# Editing a minibinder against a bacterial Ig-like domain

Our target was an Ig-like domain-containing protein from Gammaproteobacteria.

Target sequence: SQTAGVSAVTASINSSSQSRNVTFIADVRTAQIADLVVIKDGSEADGSTANTLRARVTDANGNTLAGQTVSVLAGNGATTAPTVTTQPDGTVEISVTSQTAGVSAVTASINSW

Starting binder sequence: SSEEEEREELLAELMQSQIRDDMAMMKAKMAEYEASGGEMTLEELTAEVSKEGAKIRAKYYEKYLAIMAQN

Backbone model:
Amino acid sequence: SQTAGVSAVTASINSSSQSRNVTFIADVRTAQIADLVVIKDGSEADGSTANTLRARVTDANGNTLAGQTVSVLAGNGATTAPTVTTQPDGTVEISVTSQTAGVSAVTASINSW
Amino acid sequence: SSEEEEREELLAELMQSQIRDDMAMMKAKMAEYEASGGEMTLEELTAEVSKEGAKIRAKYYEKYLAIMAQN
Repeated sequence: SQTAGVSAVTASINSSSQSRNVTFIADVRTAQIADLVVIKDGSEADGSTANTLRARVTDANGNTLAGQTVSVLAGNGATTAPTVTTQPDGTVEISVTSQTAGVSAVTASINSW
Repeated sequence: SSEEEEREELLAELMQSQIRDDMAMMKAKMAEYEASGGEMTLEELTAEVSKEGAKIRAKYYEKYLAIMAQN
């Protein structure tokens, strides 16, 4: 199975049956940033009011990955934390502030193991 | 145990080295993007960072395996 979580396997013989659970886990080796979306935009360039983005990290099969470290960089003089770590749902918020008006690109790279 | 603590410390140092390499790579790509005057698109920046990041992850994964193989 390529899906993380609990999968039940049932076998039945004559008038009885039993079932057991097996668990598959996400494949960290294929971790990728599945999306990076802007949540809040248009904040003043006052150095304190943040724009925000949300990153979502999955393995190659779409299973969410908690606890993954993501390196972050903003351009045009904007500031972010240098790293963020995904929450149990595989997402993490990135806050960006700036004292330079204009467009700031935000890029990210996953570096977890 | 003391061996587990030493291994955790080595892995933490490895993680920090990977972060430094990623940041250096991202700074270089961002500078190229910003200097391009629009010739480099945001999608191209993303693709370059992803490609170079994958190489960095592969390098550090091999170092991780070497640490985990130590007795």

Every structure and binding effect here was predicted by computation, and none was measured.

## 1. Position 49

We begin with V to T at position 49, in the binder's second helix. This mutant was predicted to bind worse than the starting design. V49 had only grazed the target's T107, A108 and S109, whereas T49 made a hydrogen bond to T107. Why would a new bond not help? Possibly it did not repay the cost of taking a hydroxyl group away from water. The starting sequence remained the working design.

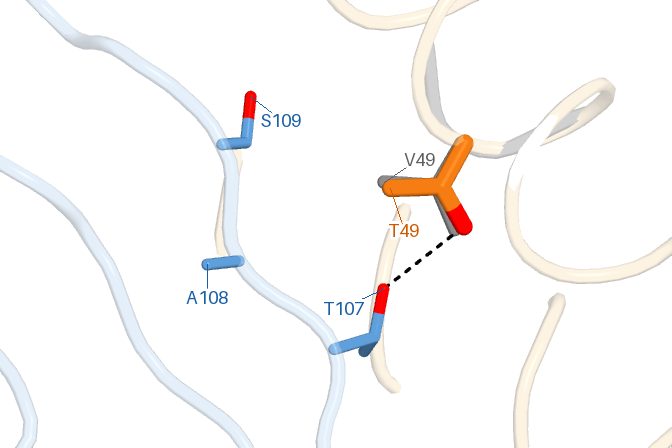
V to T at position 49 beside target T107, A108 and S109, with the old side chain gray, the new one orange and the target's residues blue. Each close-up shows one of several predicted models, with close polar atoms joined by dashes; the description keeps to bonds found in a majority of the models.

## 2. Positions 18 and 49

Next came Q to E at position 18, in the first helix, with V to I at position 49. Together they were predicted to weaken binding greatly. Q18 had rested against the target's N111 and W113, hydrogen bonding to W113 and to the backbone of N111. Glutamate lacks the amide's hydrogen-bond donor, and isoleucine adds bulk, but no reliable complex emerged to show which mattered. Both edits were dropped.

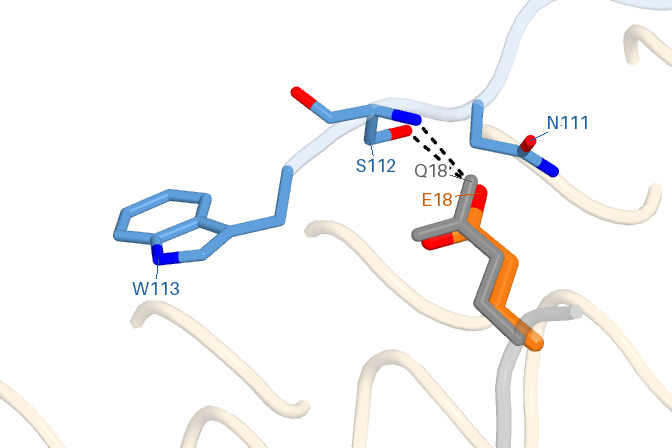
Q to E at position 18, with target N111, S112 and W113.

## 3. Positions 42 and 49

This mutant paired L to E at position 42 with V to T at position 49, and it came out behind in the prediction. In the second helix, L42 had brushed the target's A105, while E42 made no lasting contact. T49 again bonded to target T107. Since the threonine had already been unfavorable alone, we cannot blame the glutamate. The working design stayed as it was.

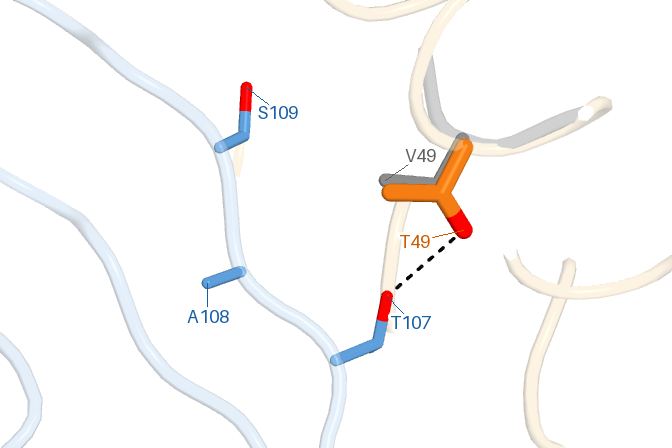
V to T at position 49, with target T107, A108 and S109.

## 4. Positions 18 and 45

Now take Q to D at position 18 with L to F at position 45. The mutant was predicted to bind far more weakly. Aspartate is shorter than the glutamine that had reached the target's N111 and W113. Phenylalanine put a rigid ring in the second helix, where L45 had lightly touched target A105 and T107. Without a trustworthy model of the complex, lost reach and crowding were only guesses. Neither edit was kept.

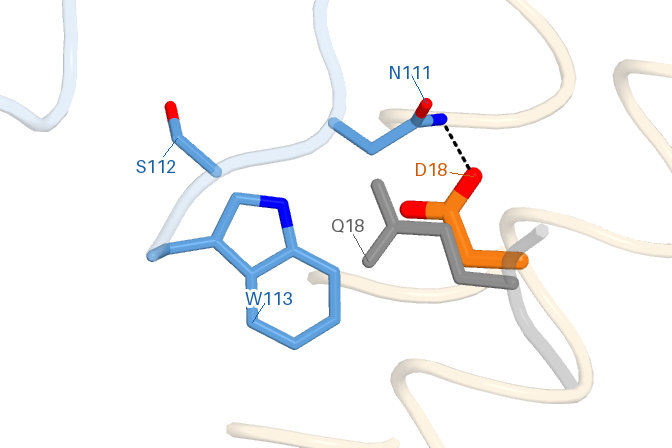
Q to D at position 18, with target N111, S112 and W113.

## 5. Positions 18 and 60

Here Q to D at position 18 was combined with Y to G at position 60, and the pair was predicted to strengthen binding. D18 kept a hydrogen bond to the target's W113 but gave up the bond to the N111 backbone. In the second helix, G60 only skimmed W113, as Y60 had, while the binder's M15 newly packed against that tryptophan.

Removing the tyrosine may have let the helices settle differently around W113, though neither edit was tested alone here. Notice that aspartate was tolerated this time, which cast suspicion on F45 in the previous mutant. This became the working design.

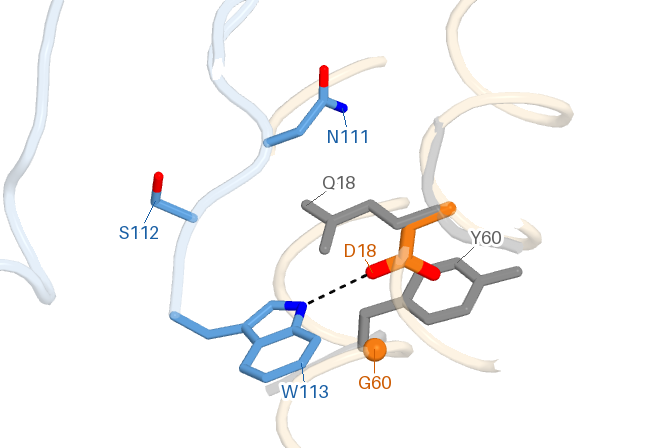
Q to D at position 18 and Y to G at position 60, with target N111, S112 and W113.

## 6. Position 34

With E to P at position 34, the mutant came out far behind in the prediction. E34, late in the first helix, had lain against the target's G75 and hydrogen bonded to the backbone of N76. Proline held neither contact, and a new one between binder M30 and target T107 did not compensate. The likely cost was a lost anchor on this target loop, perhaps compounded by proline disturbing the helix. We kept E34.

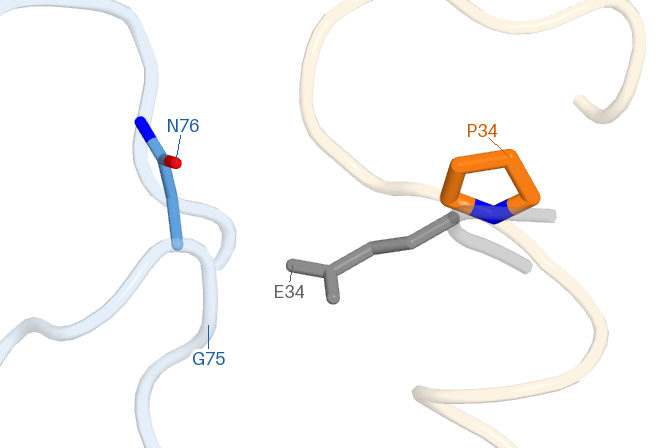
E to P at position 34, with target G75 and N76.

## 7. Positions 18 and 19

The edits D to R at position 18 and I to Q at position 19 gave a mutant that was predicted to bind worse. R18 lay against the target's W113 and bonded to the S112 backbone, replacing the aspartate's bond to W113. Q19 touched target T83 and N111, as I19 had. The binder's M23 and M26 even gained contacts, with target P82 and S109 respectively.

So the contacts did not explain the result, although a polar glutamine may have suited that spot less than a greasy isoleucine. Both edits were discarded.

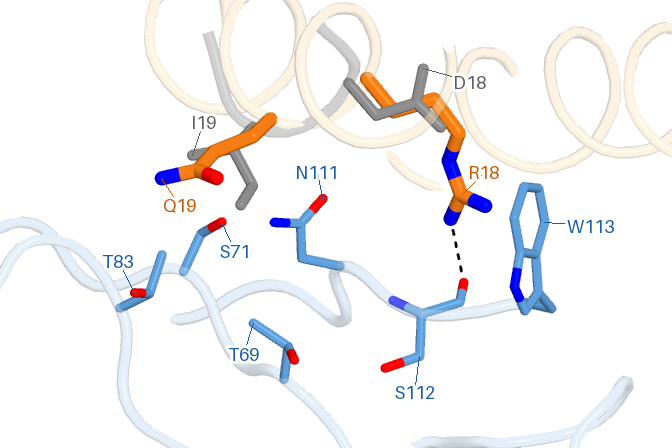
D to R at position 18 and I to Q at position 19, with target T69, S71, T83, N111, S112 and W113.

## 8. Positions 26 and 27

What about M to Y at position 26 with K to L at position 27? This mutant was predicted to bind far worse. From the first helix, M26 had spread across the target's strands at S71, V72, L73, T107 and A108, and K27 had leaned on L73. No convincing complex was found. A flexible methionine can follow a surface that a rigid ring may not fit, but the leucine could also have contributed. The working design was unchanged.

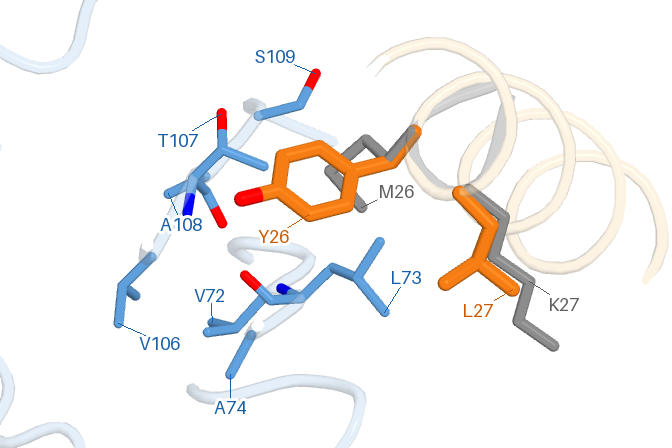
M to Y at position 26 and K to L at position 27, laid onto the earlier design's pose, with target V72, L73, A74 and V106 through S109.

## 9. Positions 42 and 57

Then came L to V at position 42 and R to V at position 57, which were predicted to weaken binding sharply. L42 had had little hold on the target's A105, but R57, in the second helix, had packed against target I110 and bonded to its backbone. Valine has neither that reach nor a side-chain donor. Losing the arginine was thus the likelier cause, though the mutant's placement was too uncertain to tell. We carried neither edit forward.

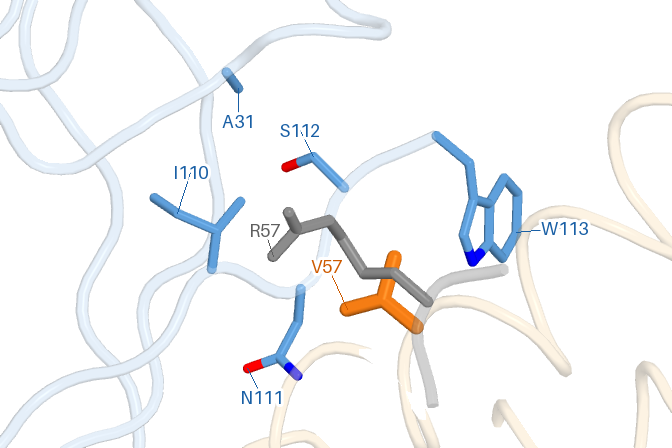
R to V at position 57, laid onto the earlier design's pose, with target A31 and I110 through W113.

## 10. Positions 34 and 57

The mutant with E to I at position 34 and R to N at position 57 was predicted to bind much more weakly. These edits replaced the side chains that had bonded to the target's backbone at N76 and I110. An isoleucine side chain cannot hydrogen bond, and asparagine may have been too short. With no dependable complex, we could not divide the blame, and both original residues stayed.

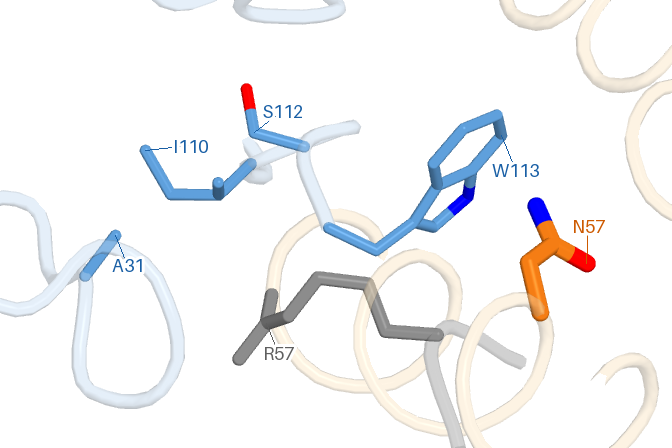
R to N at position 57, laid onto the earlier design's pose, with target A31, I110, S112 and W113.

## 11. Position 61

Changing Y to F at position 61 left predicted binding about the same. Both rings, carried on the second helix, packed against the target's W113. The edit removed only a hydroxyl group, so the ring seems to have been the useful part. The working design retained Y61.

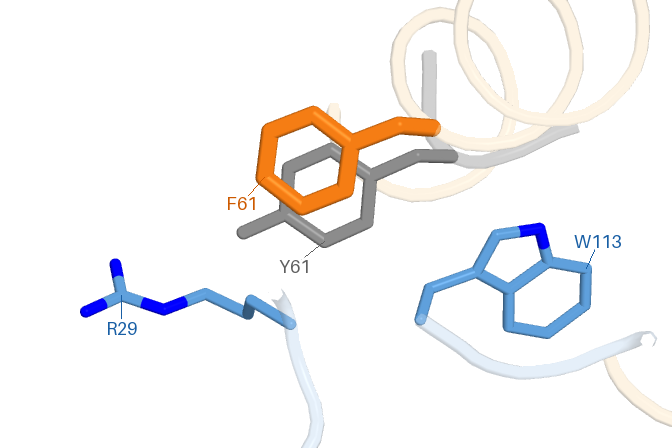
Y to F at position 61, with target R29 and W113.

## 12. Position 30

For M to L at position 30, the prediction put the mutant behind. M30, in the first helix, had covered the target's L73, A74, G75 and A105. Leucine kept L73 and A74 and picked up T107, but lost G75 and A105. Both residues are hydrophobic, so shape probably mattered, with the longer, unbranched methionine reaching the loops more easily. M30 stayed.

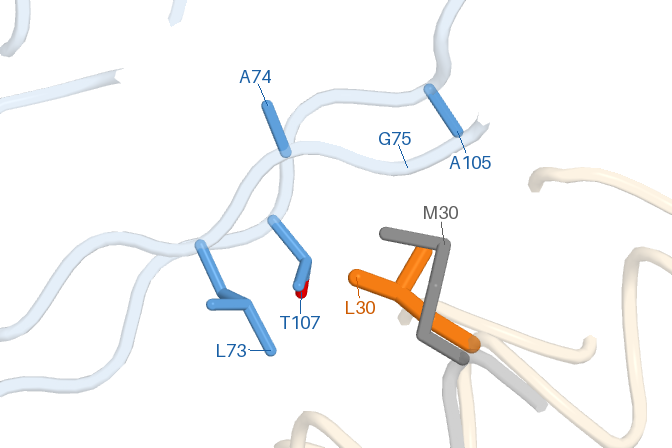
M to L at position 30, with target L73, A74, G75, A105 and T107.

## 13. Positions 60 and 64

Next, G to E at position 60 and Y to W at position 64 produced a mutant predicted to bind much worse. G60 had sat at the fringe of the target's W113, and Y64, a helical turn further on, had packed against it. Both edits added bulk and might have crowded the tryptophan, but the model could not place the binder reliably. Neither was adopted.

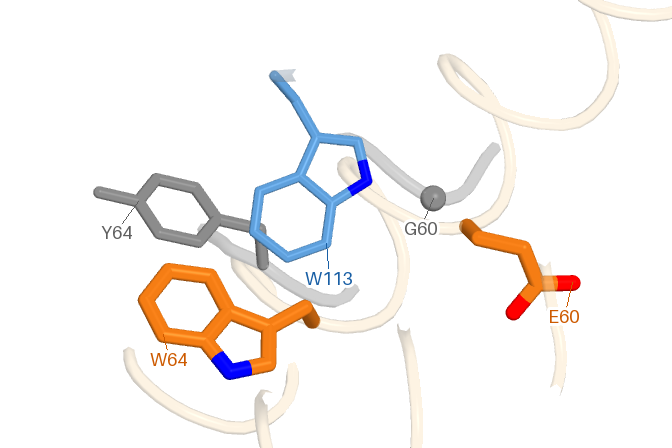
G to E at position 60 and Y to W at position 64, laid onto the earlier design's pose, with target W113.

## 14. Positions 17 and 22

This mutant carried S to E at position 17 and D to N at position 22, both in the first helix. It was predicted to bind more tightly. Neither residue at position 17 made a stable target contact. N22 preserved the aspartate's hydrogen bonds to target S109 and N111 and also packed against S109. Elsewhere, binder M15, M23 and M26 gained contact with target T69, P82 and S109 respectively, while D18 lost its bond to W113.

A neutral amide is plausibly easier to bury than a charged carboxylate, but E17 might also have helped by stabilizing the helix. Both edits entered the working design.

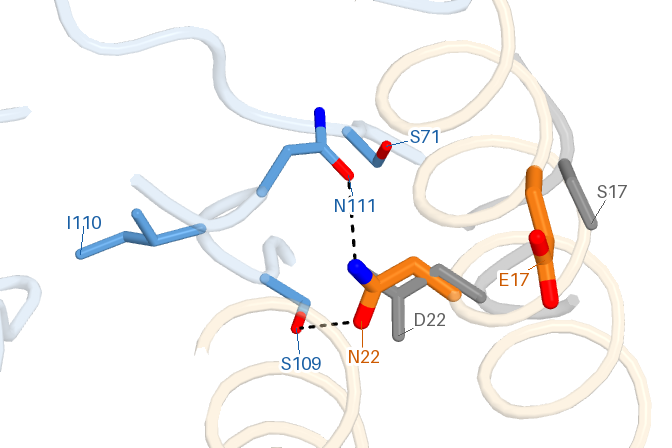
S to E at position 17 and D to N at position 22, with target S71, S109, I110 and N111.

## 15. Position 64

The edit Y to P at position 64 was predicted to weaken binding. Proline still touched the target's W113, and binder Y61 gained hydrogen bonds to the backbone of target V28 and S112, while binder M15 lost contact with target N111. Those new bonds evidently were not enough. Proline offers less surface than tyrosine and may have strained the second helix. We stayed with Y64.

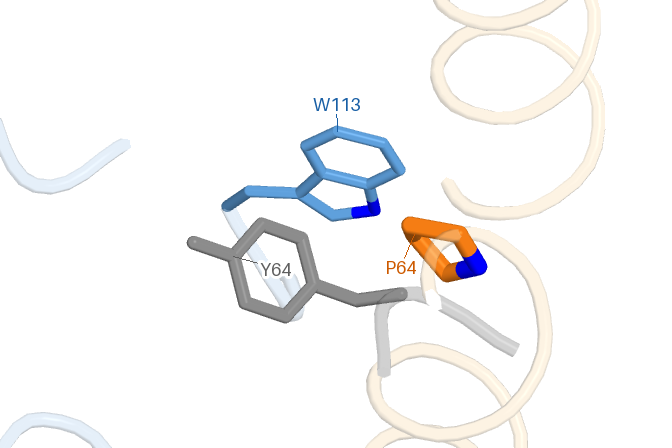
Y to P at position 64, with target W113.

## 16. Position 18

With D to Q at position 18, a return to the starting residue, the mutant came out ahead in the prediction. D18 had merely rested against the target's N111. Q18 bonded to that residue's backbone and packed against both N111 and W113. Binder N22 also gained a bond to the target's I110 backbone, although M15 let go of target T69.

Glutamine's length and amide donor probably suited this loop. Looking back, that suggests G60 had driven the fifth mutant's gain, although the surrounding sequence had since changed. This became the working design.

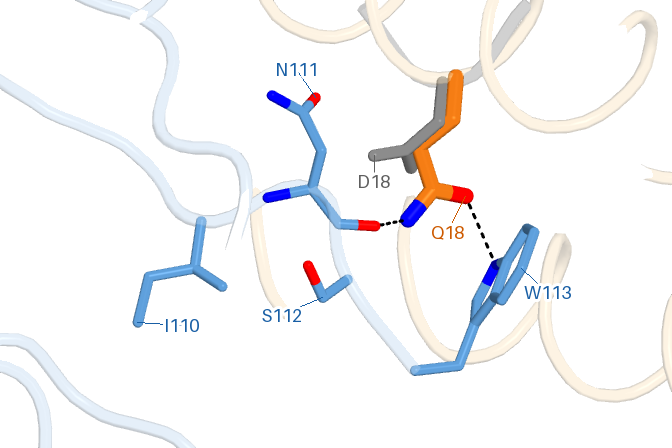
D to Q at position 18, with target I110, N111, S112 and W113.

## 17. Position 14

After L to V at position 14, in the first helix, the mutant was predicted to bind about as well as before. Both side chains packed against the target's W113. Binder Q18 moved its backbone bond from target N111 to S112 and stopped packing on W113, while binder R57 gained target S112 and I19 lost target T83. These shifts may have roughly cancelled. L14 was retained.

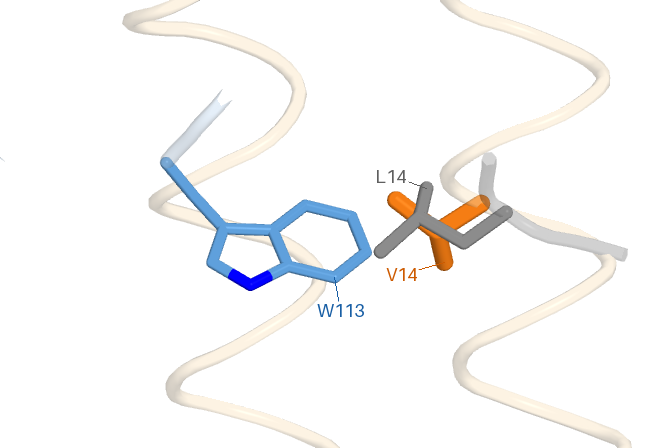
L to V at position 14, with target W113.

## What this target wants from a binder

The best design was the sixteenth mutant, predicted to bind far better than the start, with a confidently modelled interface. Its net edits were S to E at position 17, D to N at position 22 and Y to G at position 60.

Final binder sequence: SSEEEEREELLAELMQEQIRDNMAMMKAKMAEYEASGGEMTLEELTAEVSKEGAKIRAKGYEKYLAIMAQN

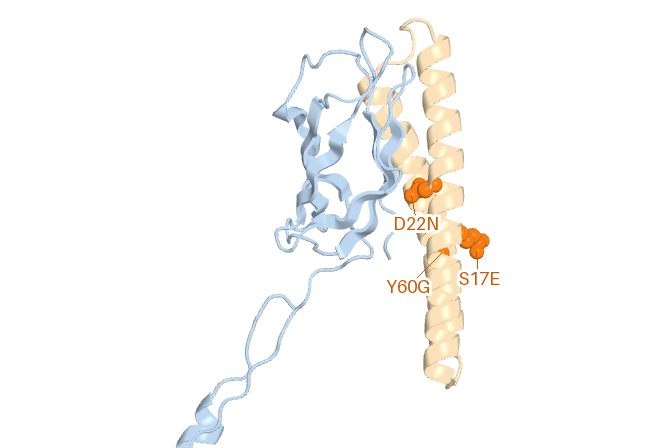
The whole final complex, with the target pale blue, the binder pale orange and the side chains that differ from the start as orange spheres.

So what did the predictions favor? First, flexible hydrophobic side chains over the target's strands: binder M23, M26 and M30 gathered around target L73, and leucine was a poorer substitute at position 30. Binder I19, K27 and Y33 extended that surface.

Second, they favored polar side chains able to reach the target's backbone. Binder Q18 bonded to N111, N22 and R57 to I110, and E34 to N76. The support for Q18 and E34 came from single edits, and that for N22 and R57 only from paired ones.

Third, they favored enclosing the target's W113 with binder L14, M15, Y61 and Y64, with a small glycine nearby at position 60. Valine at 14 and phenylalanine at 61 were tolerated.

The predictions argued against proline at binder positions 34 and 64 and threonine at 49. Less certainly, they discouraged shortening R57 or adding bulk at 26, 45, 60 or 64. An extra hydrogen bond was not in itself enough to improve predicted binding.